A glutamate, set between a proline and an isoleucine in a surface loop, marked the site studied on the target, a GyrI-like small molecule binding domain-containing protein from Paenibacillus. The site also took in the end of a helix and the protein's N-terminus. The binder was an antibody Fv, with residues numbered sequentially along each chain rather than by an antibody convention. All structures and binding effects were computed and would need confirmation by experiment.

Target sequence: MLVQDHRKLLRQYYEMKSDSIEVLEIPALQFITMEGKSGLNWMGLPEEDGWPIPKIVNQLKRMTKENLGYPFRLMPPEYIWHEKLDERQWSFTRVMQIPEIVTFDMYEQARAYVCKKYKNIQAVPETKLVQMEQGICVQKLHHGYHKDSYKTFDEIKEYVHNNGFKIRGDRREILVNWCSPNPDRWTTIVRVPIERE

Starting binder sequence: VH: EVQLLQSGAELVRPGALVKLSCKASGFTLSDYLIHWVKQRPEQGLEWFGWIFPKRGLTIYDPKFQGKASITADTSSNTAYLQLSSLTSEDTAVYYCAGQHLDTRGMEYWGQGTSVTVSS VL: DVLMTQTPLSLPVSLGDQASISCRSSQSLVSSNGNNNLEWYLQKPGQSPKLLIYKTSNRFSGVPDRFSGSGSGTDFTLKISRVEAEDLGVYYCFQIANGSLTFGGGTKLEIK

Modelled complex:
């Protein structure tokens, strides 16, 4: 069976062809999430927590291949930024999109497997399986270091103000390309839910 | 009552195209895998694909890629099988079967649709 | 590709006899959690197939306890402890492994 690439199946939500600001409507999708609170590393990303979500998704990938004949690729990591708690700490939600064929029972089995296999990761029990509707959003592609993404967010805020919208929720950042050895090649979708004023 | 009701028999010529339907009642199609199974006259069962209607996700046996197109319409609670470029090898009964993602088996079966390809 | 081979092709029996049907796969069917994703189906004359057994040994709802499934890896067996007239038809194994989904060739259970 061919590997199912949800970046391509959900291309309209996970790829941007240009750096221009886009407005789009995003339907309910399924995610594994985990709330977090930490300082930021030198890249402007949360400090490492043992990466429980990717481990759970890798086990789900194995299960859907073996039980349904459905091999799929991991989606990019996402962050929903809530608030700066003090000079050093942020609250956020780590998010990863998963196929809707993943049931709650599959998720629970995968989480239990990861808990047993990786006893040193305290955060695994804190993950959740959720359906999340983003609704009408505005987004822009950010290039380079993630710590500079606030500049892209500022451009989004100006656009929202100038076009008769208001921000409806916390900004989301999707790390589309963050593994390149050249940081100038890194790309992040900065996305904000909006509504009409 | 839970059932899968398939469309009626088809008599078609070689090279034609046919679209078969499989309508679910008593359950919501979008919560199931809908499998398609071929059975040639006096022969065994041959699985060739499924669809998860909620997102239109499909998997095909490689032998049927290009021959079969599986689709679904969740608003009408119906799955479809389209067969193209028909030959005598496509003469068969075609079954749809429903599997809830958590049950691991094809628990509901349609009555089958006979397709006869004759010149 | 996973090849499924069933034996025998035809199994004549008398009512009340025990019947044993074999299914062999060309590759191991063991999943990462230790389960074997093998199913058994019965197709009675003129009818659609019906699920009997899933995950090698679990009877589907409403299936009589005279049906039992066993095996692991590449070799699987369906047993009928006391054949009744309603058990006659063609039995198929079905596998899901390594992203492959395949029926066996079938075993016809018939009266001598």
């Amino acid at each position: 069976m061919l590997v199912q690439d949800h970046r391509k199946l959900l291309r309209q939500y996970y790829e941007m062809k240009s750096d221009s600001i886009e407005v789009l409507e995003i339907p309910a999708l399924q995610f594994i999430t985990m709330e977090g609170k930490s300082g930021l590393n030198w890249m402007g990303l949360p400090e490492e927590d043992g990466w429980p979500i990717p481990k759970i998704v890798n086990q789900l990938k194995r299960m859907t291949k073996e039980n349904l004949g459905y091999p799929f690729r991991l989606m990019p990591p996402e962050y929903i930024w809530h608030e700066k708690l003090d000079e050093r700490q942020w609250s956020f939600t780590r998010v990863m999109q998963i196929p809707e064929i993943v049931t709650f029972d599959m998720y629970e089995q995968a989480r239990a497997y990861v808990c047993k296999k990786y006893k040193n990761i305290q955060a695994v029990p804190e993950t959740k399986l959720v359906q999340m509707e983003q609704g009408i959003c505005v987004q822009k592609l950010h290039h380079g270091y993630h710590k500079d993404s606030y500049k892209t967010f500022d451009e989004i805020k100006e656009y929202v103000h100038n076009n008769g919208f208001k921000i409806r929720g916390d900004r989301r950042e999707i790390l589309v390309n963050w593994c390149s050895p050249n940081p100038d090649r890194w790309t992040t979708i900065v996305r904000v839910p909006i509504e009409r004023e | 009552e839970v059932q899968l009701l398939q469309s009626g028999a088809e008599l078609v010529r070689p090279g034609a195209l046919v679209k078969l339907s499989c309508k679910a009642s008593g359950f919501t199609l979008s919560d199931y895998l809908i499998h398609w199974v071929k059975q040639r006259p006096e022969q065994g069962l041959e699985w060739f694909g499924w669809i998860f209607p909620k997102r239109g996700l499909t998997i095909y046996d490689p032998k049927f890629q290009g021959k079969a197109s599986i689709t679904a319409d969740t608003s009408s609670n119906t799955a479809y099988l389209q067969l193209s470029s028909l030959t005598s090898e496509d003469t068969a009964v075609y079954y749809c079967a429903g599997q809830h993602l958590d049950t691991r088996g094809m628990e509901y079966w349609g009555q089958g649709t006979s397709v006869t390809v004759s010149s | 590709d996973v090849l499924m081979t069933q034996t025998p092709l035809s199994l004549p029996v008398s009512l009340g006899d025990q019947a044993s049907i074999s299914c062999r796969s060309s590759q191991s069917l063991v999943s990462s959690n230790g389960n074997n994703n093998l199913e058994w189906y019965l197709q009675k004359p003129g009818q659609s197939p019906k699920l009997l057994i899933y995950k090698t040994s679990n009877r589907f709802s409403g299936v009589p306890d005279r049906f039992s499934g066993s095996g692991s890896g590449t070799d699987f067996t369906l047993k009928i402890s006391r054949v009744e007239a309603e058990d006659l038809g063609v039995y198929y194994c079905f596998q899901i492994a390594n992203g492959s989904l395949t029926f066996g060739g079938g075993t016809k259970l018939e009266i001598k």

In the starting model, heavy CDR-H2 lay against target Leu68, Tyr70, Glu100 and Ile101, while CDR-H3 reached Ile101 and Thr103. The light chain met the target helix at Glu66, Asn67 and Leu68. Each trial introduced one mutation into the best design so far, termed the reference.

After light Asn33→Gly, the binder was predicted to bind much as before. This CDR-L1 asparagine had only grazed target Gln109, and glycine made no lasting contact. The amide apparently contributed little, and the starting design remained the reference.

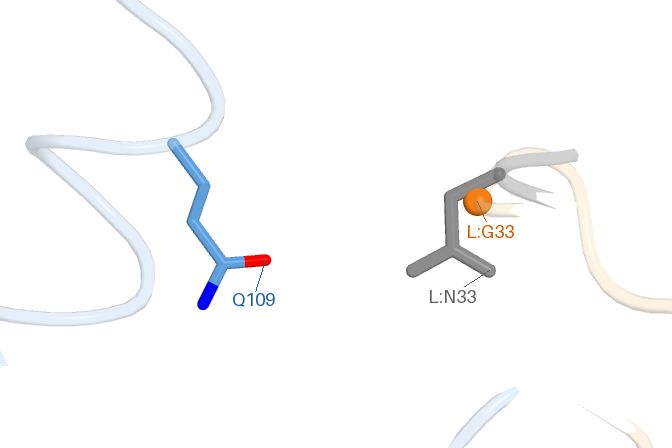
Light Asn33→Gly beside target Gln109, with the old side chain in gray, the new one in orange and target residues in blue. In every panel, a dashed line is a polar contact in that particular model; the description keeps to bonds found in a majority of the models.

Heavy Phe52→Gln was flagged for a large loss of predicted affinity. The CDR-H2 phenylalanine had rested against target Glu100 and Ile101, whereas the glutamine variant could not be placed reliably on the target. Its contacts were therefore unknown, but a flexible, polar amide was plausibly a poor substitute for a broad nonpolar ring beside an isoleucine.

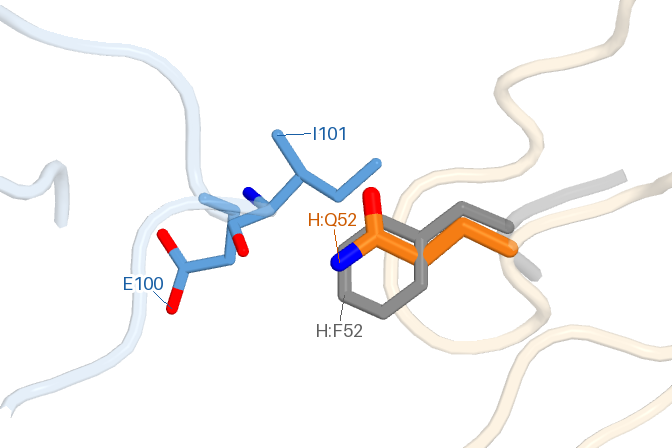
Heavy Phe52→Gln with target Glu100 and Ile101.

Heavy Arg55→Ser left the modelled affinity essentially unchanged. Serine gave up the salt bridge from this CDR-H2 position to target Glu100 but still touched that residue, and heavy Leu57 gained contact with target Ile101. The ion pair thus seemed dispensable, as can happen where water competes for both charges.

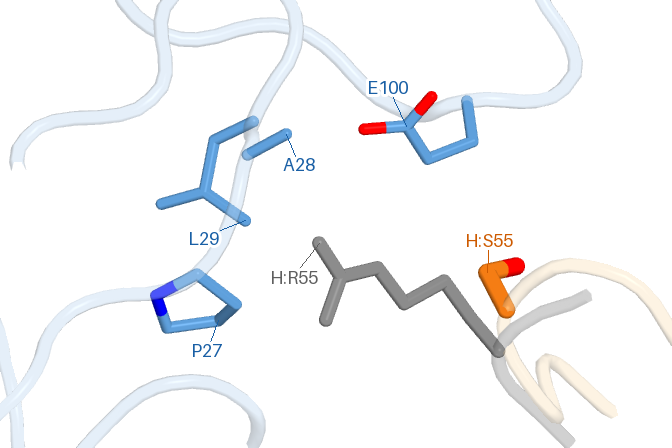
Heavy Arg55→Ser with target Pro27, Ala28, Leu29 and Glu100.

With heavy Leu33→Ile, binding was expected to stay level with the reference. In CDR-H1, leucine had made only marginal contact with target Leu68, while isoleucine settled against both Leu68 and Ile101. The aliphatic side chain suited these nonpolar neighbours, but the added contact brought no clear advantage and was not retained.

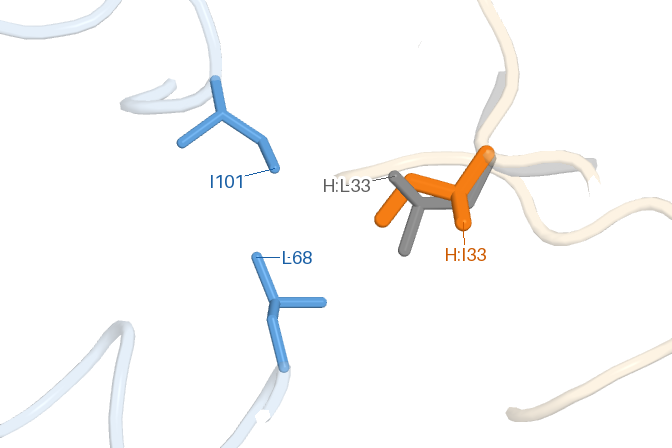
Heavy Leu33→Ile with target Leu68 and Ile101.

For heavy Arg55→His, binding was expected to be weaker than that of the reference. Histidine stayed against target Glu100 without the salt bridge, and light Ser32 gained a hydrogen bond to target Gln59. Since serine had lost the same bridge without penalty, the rigid imidazole ring was the likelier source of the cost.

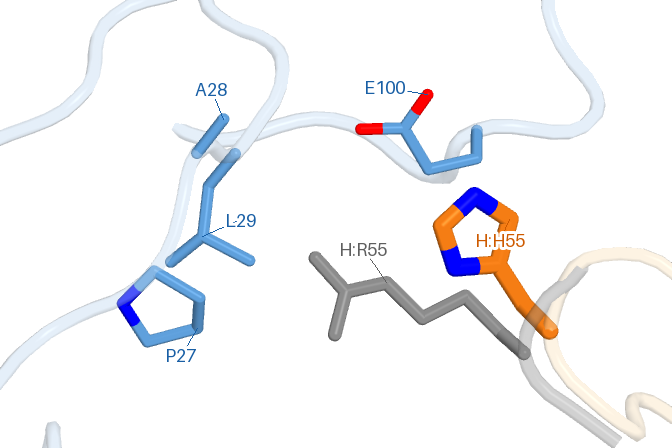
Heavy Arg55→His with target Pro27, Ala28, Leu29 and Glu100.

The computed effect of heavy Leu57→Val on affinity was negligible. The shorter CDR-H2 side chain kept its contact with target Tyr70 and exchanged His6 for Glu100. Elsewhere, heavy Phe52 lost contact with target Glu100, and heavy Leu101 with target Thr103. The smaller nonpolar residue appeared to rearrange the packing without improving it.

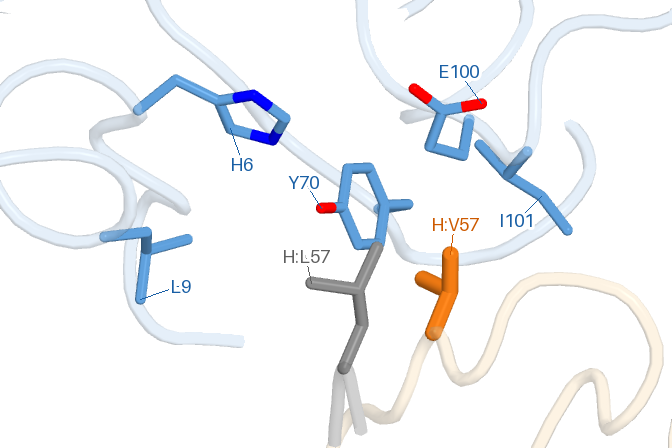
Heavy Leu57→Val with target His6, Tyr70, Glu100 and Ile101.

After heavy Leu33→Tyr, the binder was predicted to bind far more loosely. Leucine had just reached target Leu68, and tyrosine yielded no dependable model of the complex. Given that isoleucine had been tolerated, the space near target Leu68 and Ile101 probably could not accommodate a large ring with a polar tip.

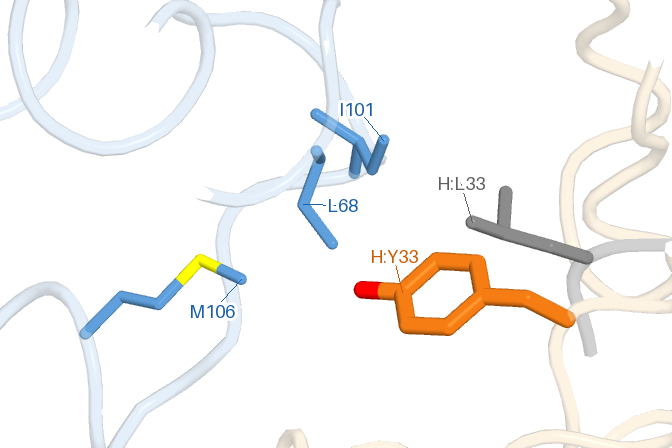
Heavy Leu33→Tyr with target Leu68, Ile101 and Met106.

Heavy Gln99→Arg was flagged for a gain in predicted affinity and became the new reference. The CDR-H3 glutamine had brushed target Leu68, yet arginine held no consistent contact with the target. The contacts did not explain the gain, although an indirect effect on loop shape or overall charge was possible.

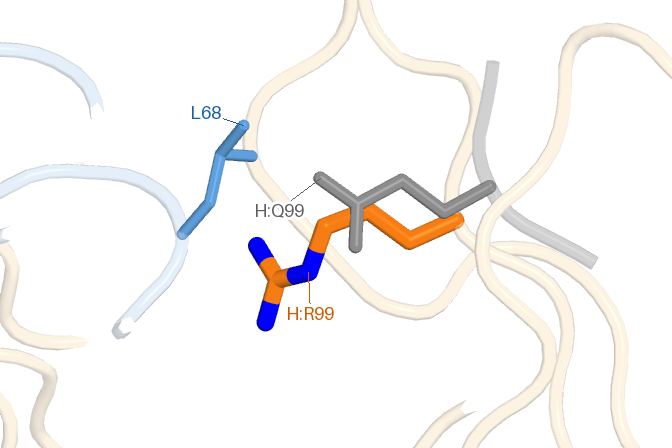
Heavy Gln99→Arg near target Leu68.

Heavy Asp102→Trp greatly weakened the modelled affinity. This CDR-H3 aspartate had hydrogen-bonded to target Thr103 in the starting design but only skimmed it in the current reference. Tryptophan instead lay against target Asp105, and changes spread well beyond it. Heavy Trp50 lost its packing against target Leu68, heavy Ile59 shifted from target Gln4 to Val3, heavy Thr58 formed a backbone hydrogen bond with Gln4, and heavy Lys54 met target Glu100. The bulky indole may have pushed the binder into a poorer fit.

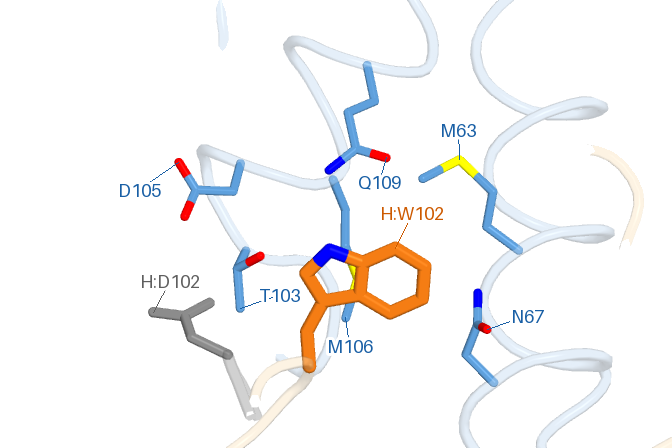
Heavy Asp102→Trp with target Thr103, Asp105 and Met106.

With heavy Arg55→Gly, binding was expected to increase relative to the reference, and the mutation was carried forward. The salt bridge and packing with target Glu100 disappeared, while heavy Leu57 gained contact with target Ile101. Serine had produced that same contact without a gain, so it was not a sufficient explanation. Glycine may additionally have relieved crowding or allowed a backbone turn that other residues adopt less readily.

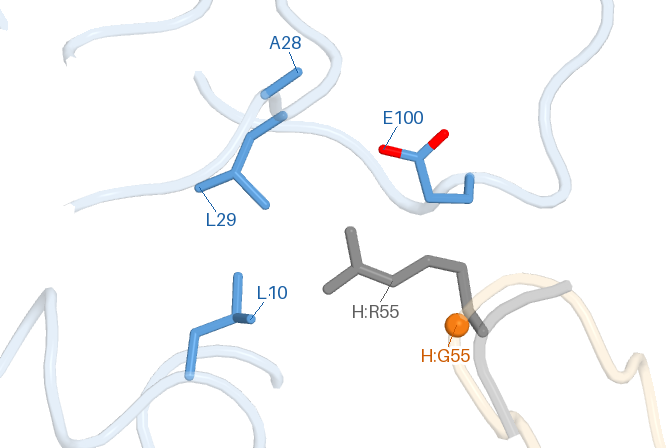
Heavy Arg55→Gly with target Leu10, Ala28, Leu29 and Glu100.

For heavy Leu57→Glu, binding was expected to be stronger, and this variant became the reference. Leucine had lain against target Tyr70 and Ile101. Glutamate kept both contacts, extended to Pro99 and Glu100, and formed hydrogen bonds to the backbone of Glu100 and Ile101. An acid beside a target glutamate might seem unfavourable, but a carboxylate is a good acceptor for the backbone NH groups of a loop. These bonds, unavailable to leucine or valine, probably accounted for the gain.

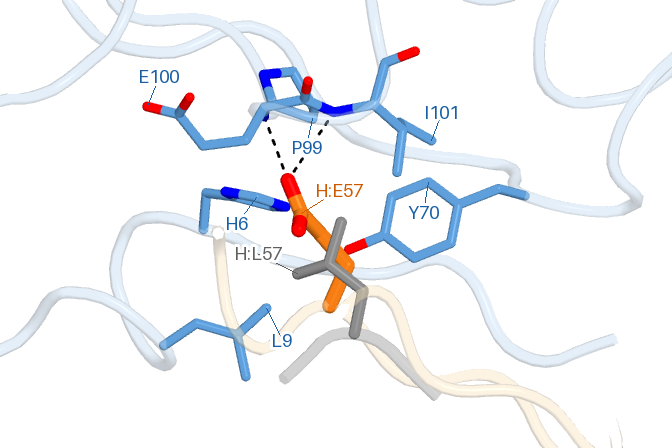
Heavy Leu57→Glu with target Tyr70, Pro99, Glu100 and Ile101.

The computed effect of light Leu101→Asp on affinity was strongly detrimental. The CDR-L3 leucine had been in slight contact with target Met1, Leu68 and Gly69, and aspartate engaged none of them consistently. Heavy Trp47 also lost contact with target Met1, and light Ile96 with target Asn67, although heavy Lys54 gained a salt bridge to target Glu100. A charge in this largely nonpolar setting seemed to unsettle the neighbouring packing.

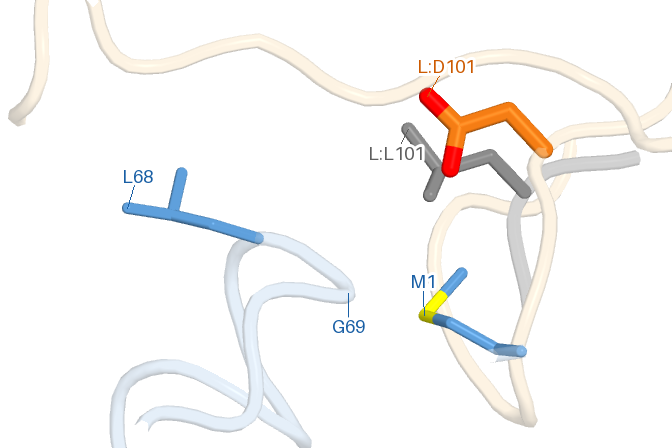
Light Leu101→Asp with target Met1, Leu68 and Gly69.

After heavy Asp102→Asn, the binder was predicted to bind about as well as the reference, which was kept. Neither residue maintained contact with the target in this background. The aspartate had started close to target Asp105, but neutralising it brought no benefit. Together with the tryptophan result, this suggested that size mattered more than charge here.

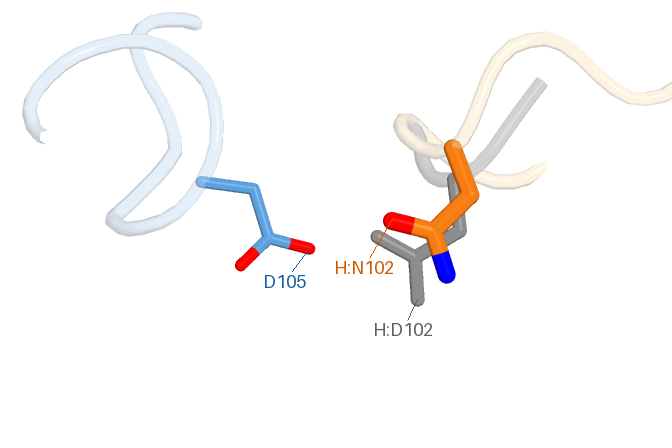
Heavy Asp102→Asn near target Asp105.

Light Ile96→Asn was flagged for a large drop in predicted affinity. The CDR-L3 isoleucine had sat against target Asn67 and Leu68, whereas asparagine made only glancing contact with these residues and Glu66. The end of the target helix apparently needed a nonpolar partner, which a polar amide of similar size could not provide.

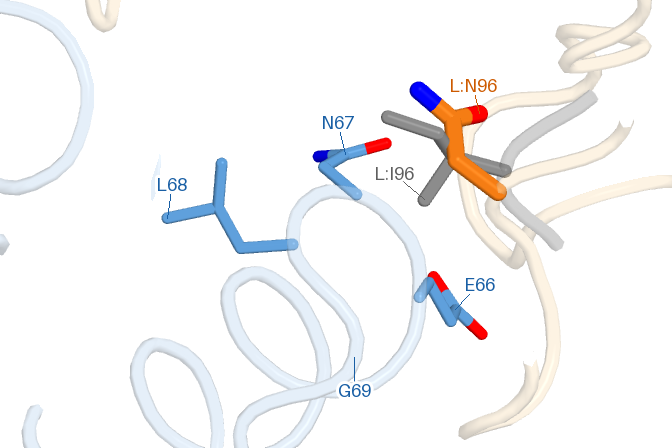
Light Ile96→Asn with target Glu66, Asn67, Leu68 and Gly69.

Heavy Gly55→His sharply weakened the modelled affinity. Glycine had scarcely reached target Glu100, while histidine both leaned on it and hydrogen-bonded to it. However, heavy Glu57 lost its packing against target Pro99 and Glu100 and its hydrogen bond to the Ile101 backbone. The new bond appeared to come at the expense of more valuable ones. Histidine had also fared poorly before Glu57 was present, consistent with the ring itself fitting badly.

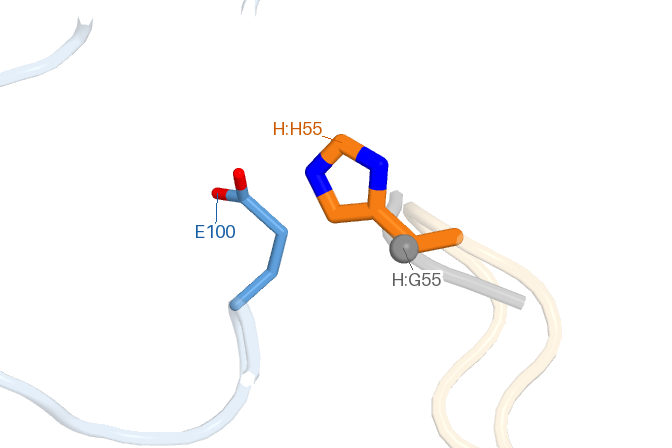
Heavy Gly55→His with target Glu100.

With light Asn33→Tyr, binding was expected to remain level with the reference, and the mutation was not adopted. The ring replaced a faint contact with target Gln109 by packing against Met63. As both glycine and tyrosine were tolerated, this position seemed peripheral to the interface.

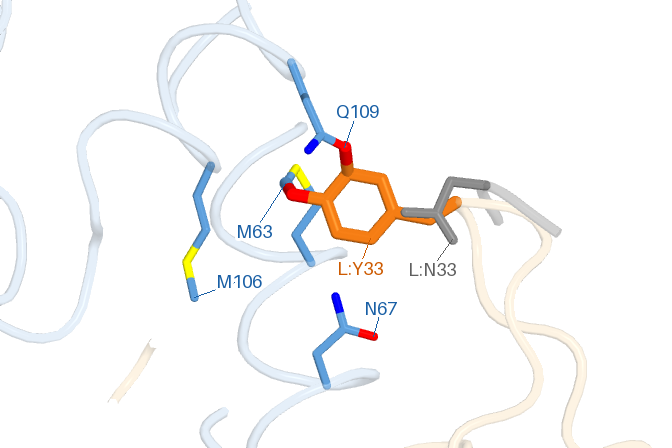
Light Asn33→Tyr with target Met63, Asn67, Met106 and Gln109.

For light Asn98→Phe, binding was expected to be weaker than that of the reference. The CDR-L3 asparagine had lain just within reach of target Lys65, while phenylalanine rested against Glu66. A nonpolar ring was probably ill suited to this charged stretch of helix, where it could hinder hydration without forming a compensating bond.

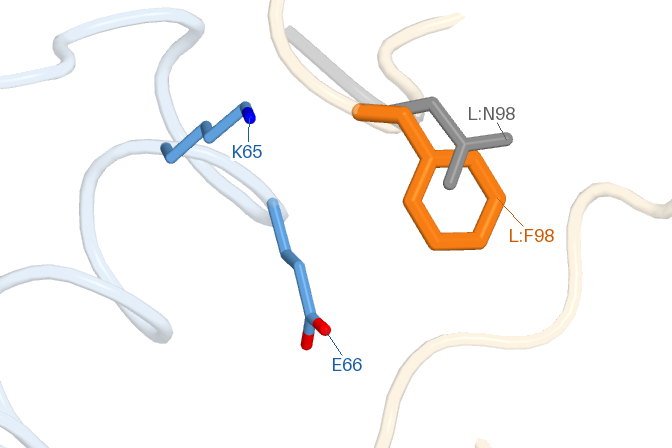
Light Asn98→Phe with target Lys65 and Glu66.

The best design overall carried heavy Arg55→Gly, Leu57→Glu and Gln99→Arg with an unchanged light chain. It was predicted to bind far better than the starting design, and its interface was modelled with confidence.

Final binder sequence: VH: EVQLLQSGAELVRPGALVKLSCKASGFTLSDYLIHWVKQRPEQGLEWFGWIFPKGGETIYDPKFQGKASITADTSSNTAYLQLSSLTSEDTAVYYCAGRHLDTRGMEYWGQGTSVTVSS VL: DVLMTQTPLSLPVSLGDQASISCRSSQSLVSSNGNNNLEWYLQKPGQSPKLLIYKTSNRFSGVPDRFSGSGSGTDFTLKISRVEAEDLGVYYCFQIANGSLTFGGGTKLEIK

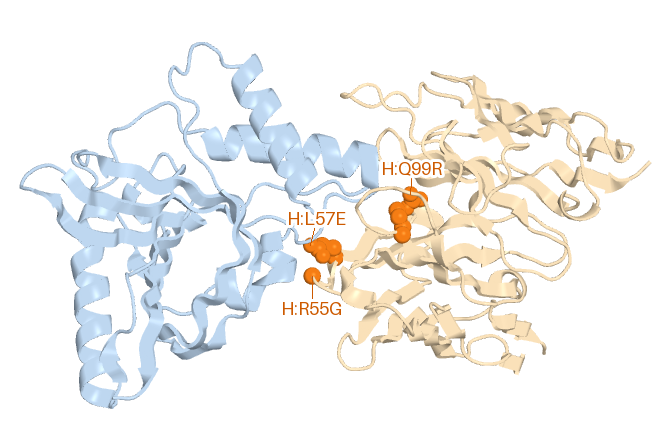
The final complex, with the target in pale blue, the binder in pale orange and the side chains that differ from the start as orange spheres.

Taken together, the predictions favoured a binder that covered target Leu68, Tyr70 and Ile101 with nonpolar side chains and offered a hydrogen-bond acceptor to the backbone of Glu100 and Ile101. This meant an aromatic ring at heavy 52, glutamate at heavy 57 with glycine at heavy 55, modest aliphatic residues at heavy 33, light 96 and light 101, and, for reasons left unclear, arginine at heavy 99.

Other positions supported the modelled interface but were never varied. Heavy Trp50 covered target Leu68, Tyr70 and Ile101 and hydrogen-bonded to the Leu68 backbone, while heavy Leu101 met target Ile101 and Thr103. Heavy Trp47, Ile59 and Gln65 lay along the target's N-terminus, and light Ser32 and Asn37 hydrogen-bonded to target Glu66 and Asn67, respectively.

The predictions disfavoured polar replacements at heavy 52, light 96 and light 101, and rings at heavy 33, 55 and 102 or light 98. Above all, they favoured engaging target Glu100 through its backbone rather than pairing with its charge.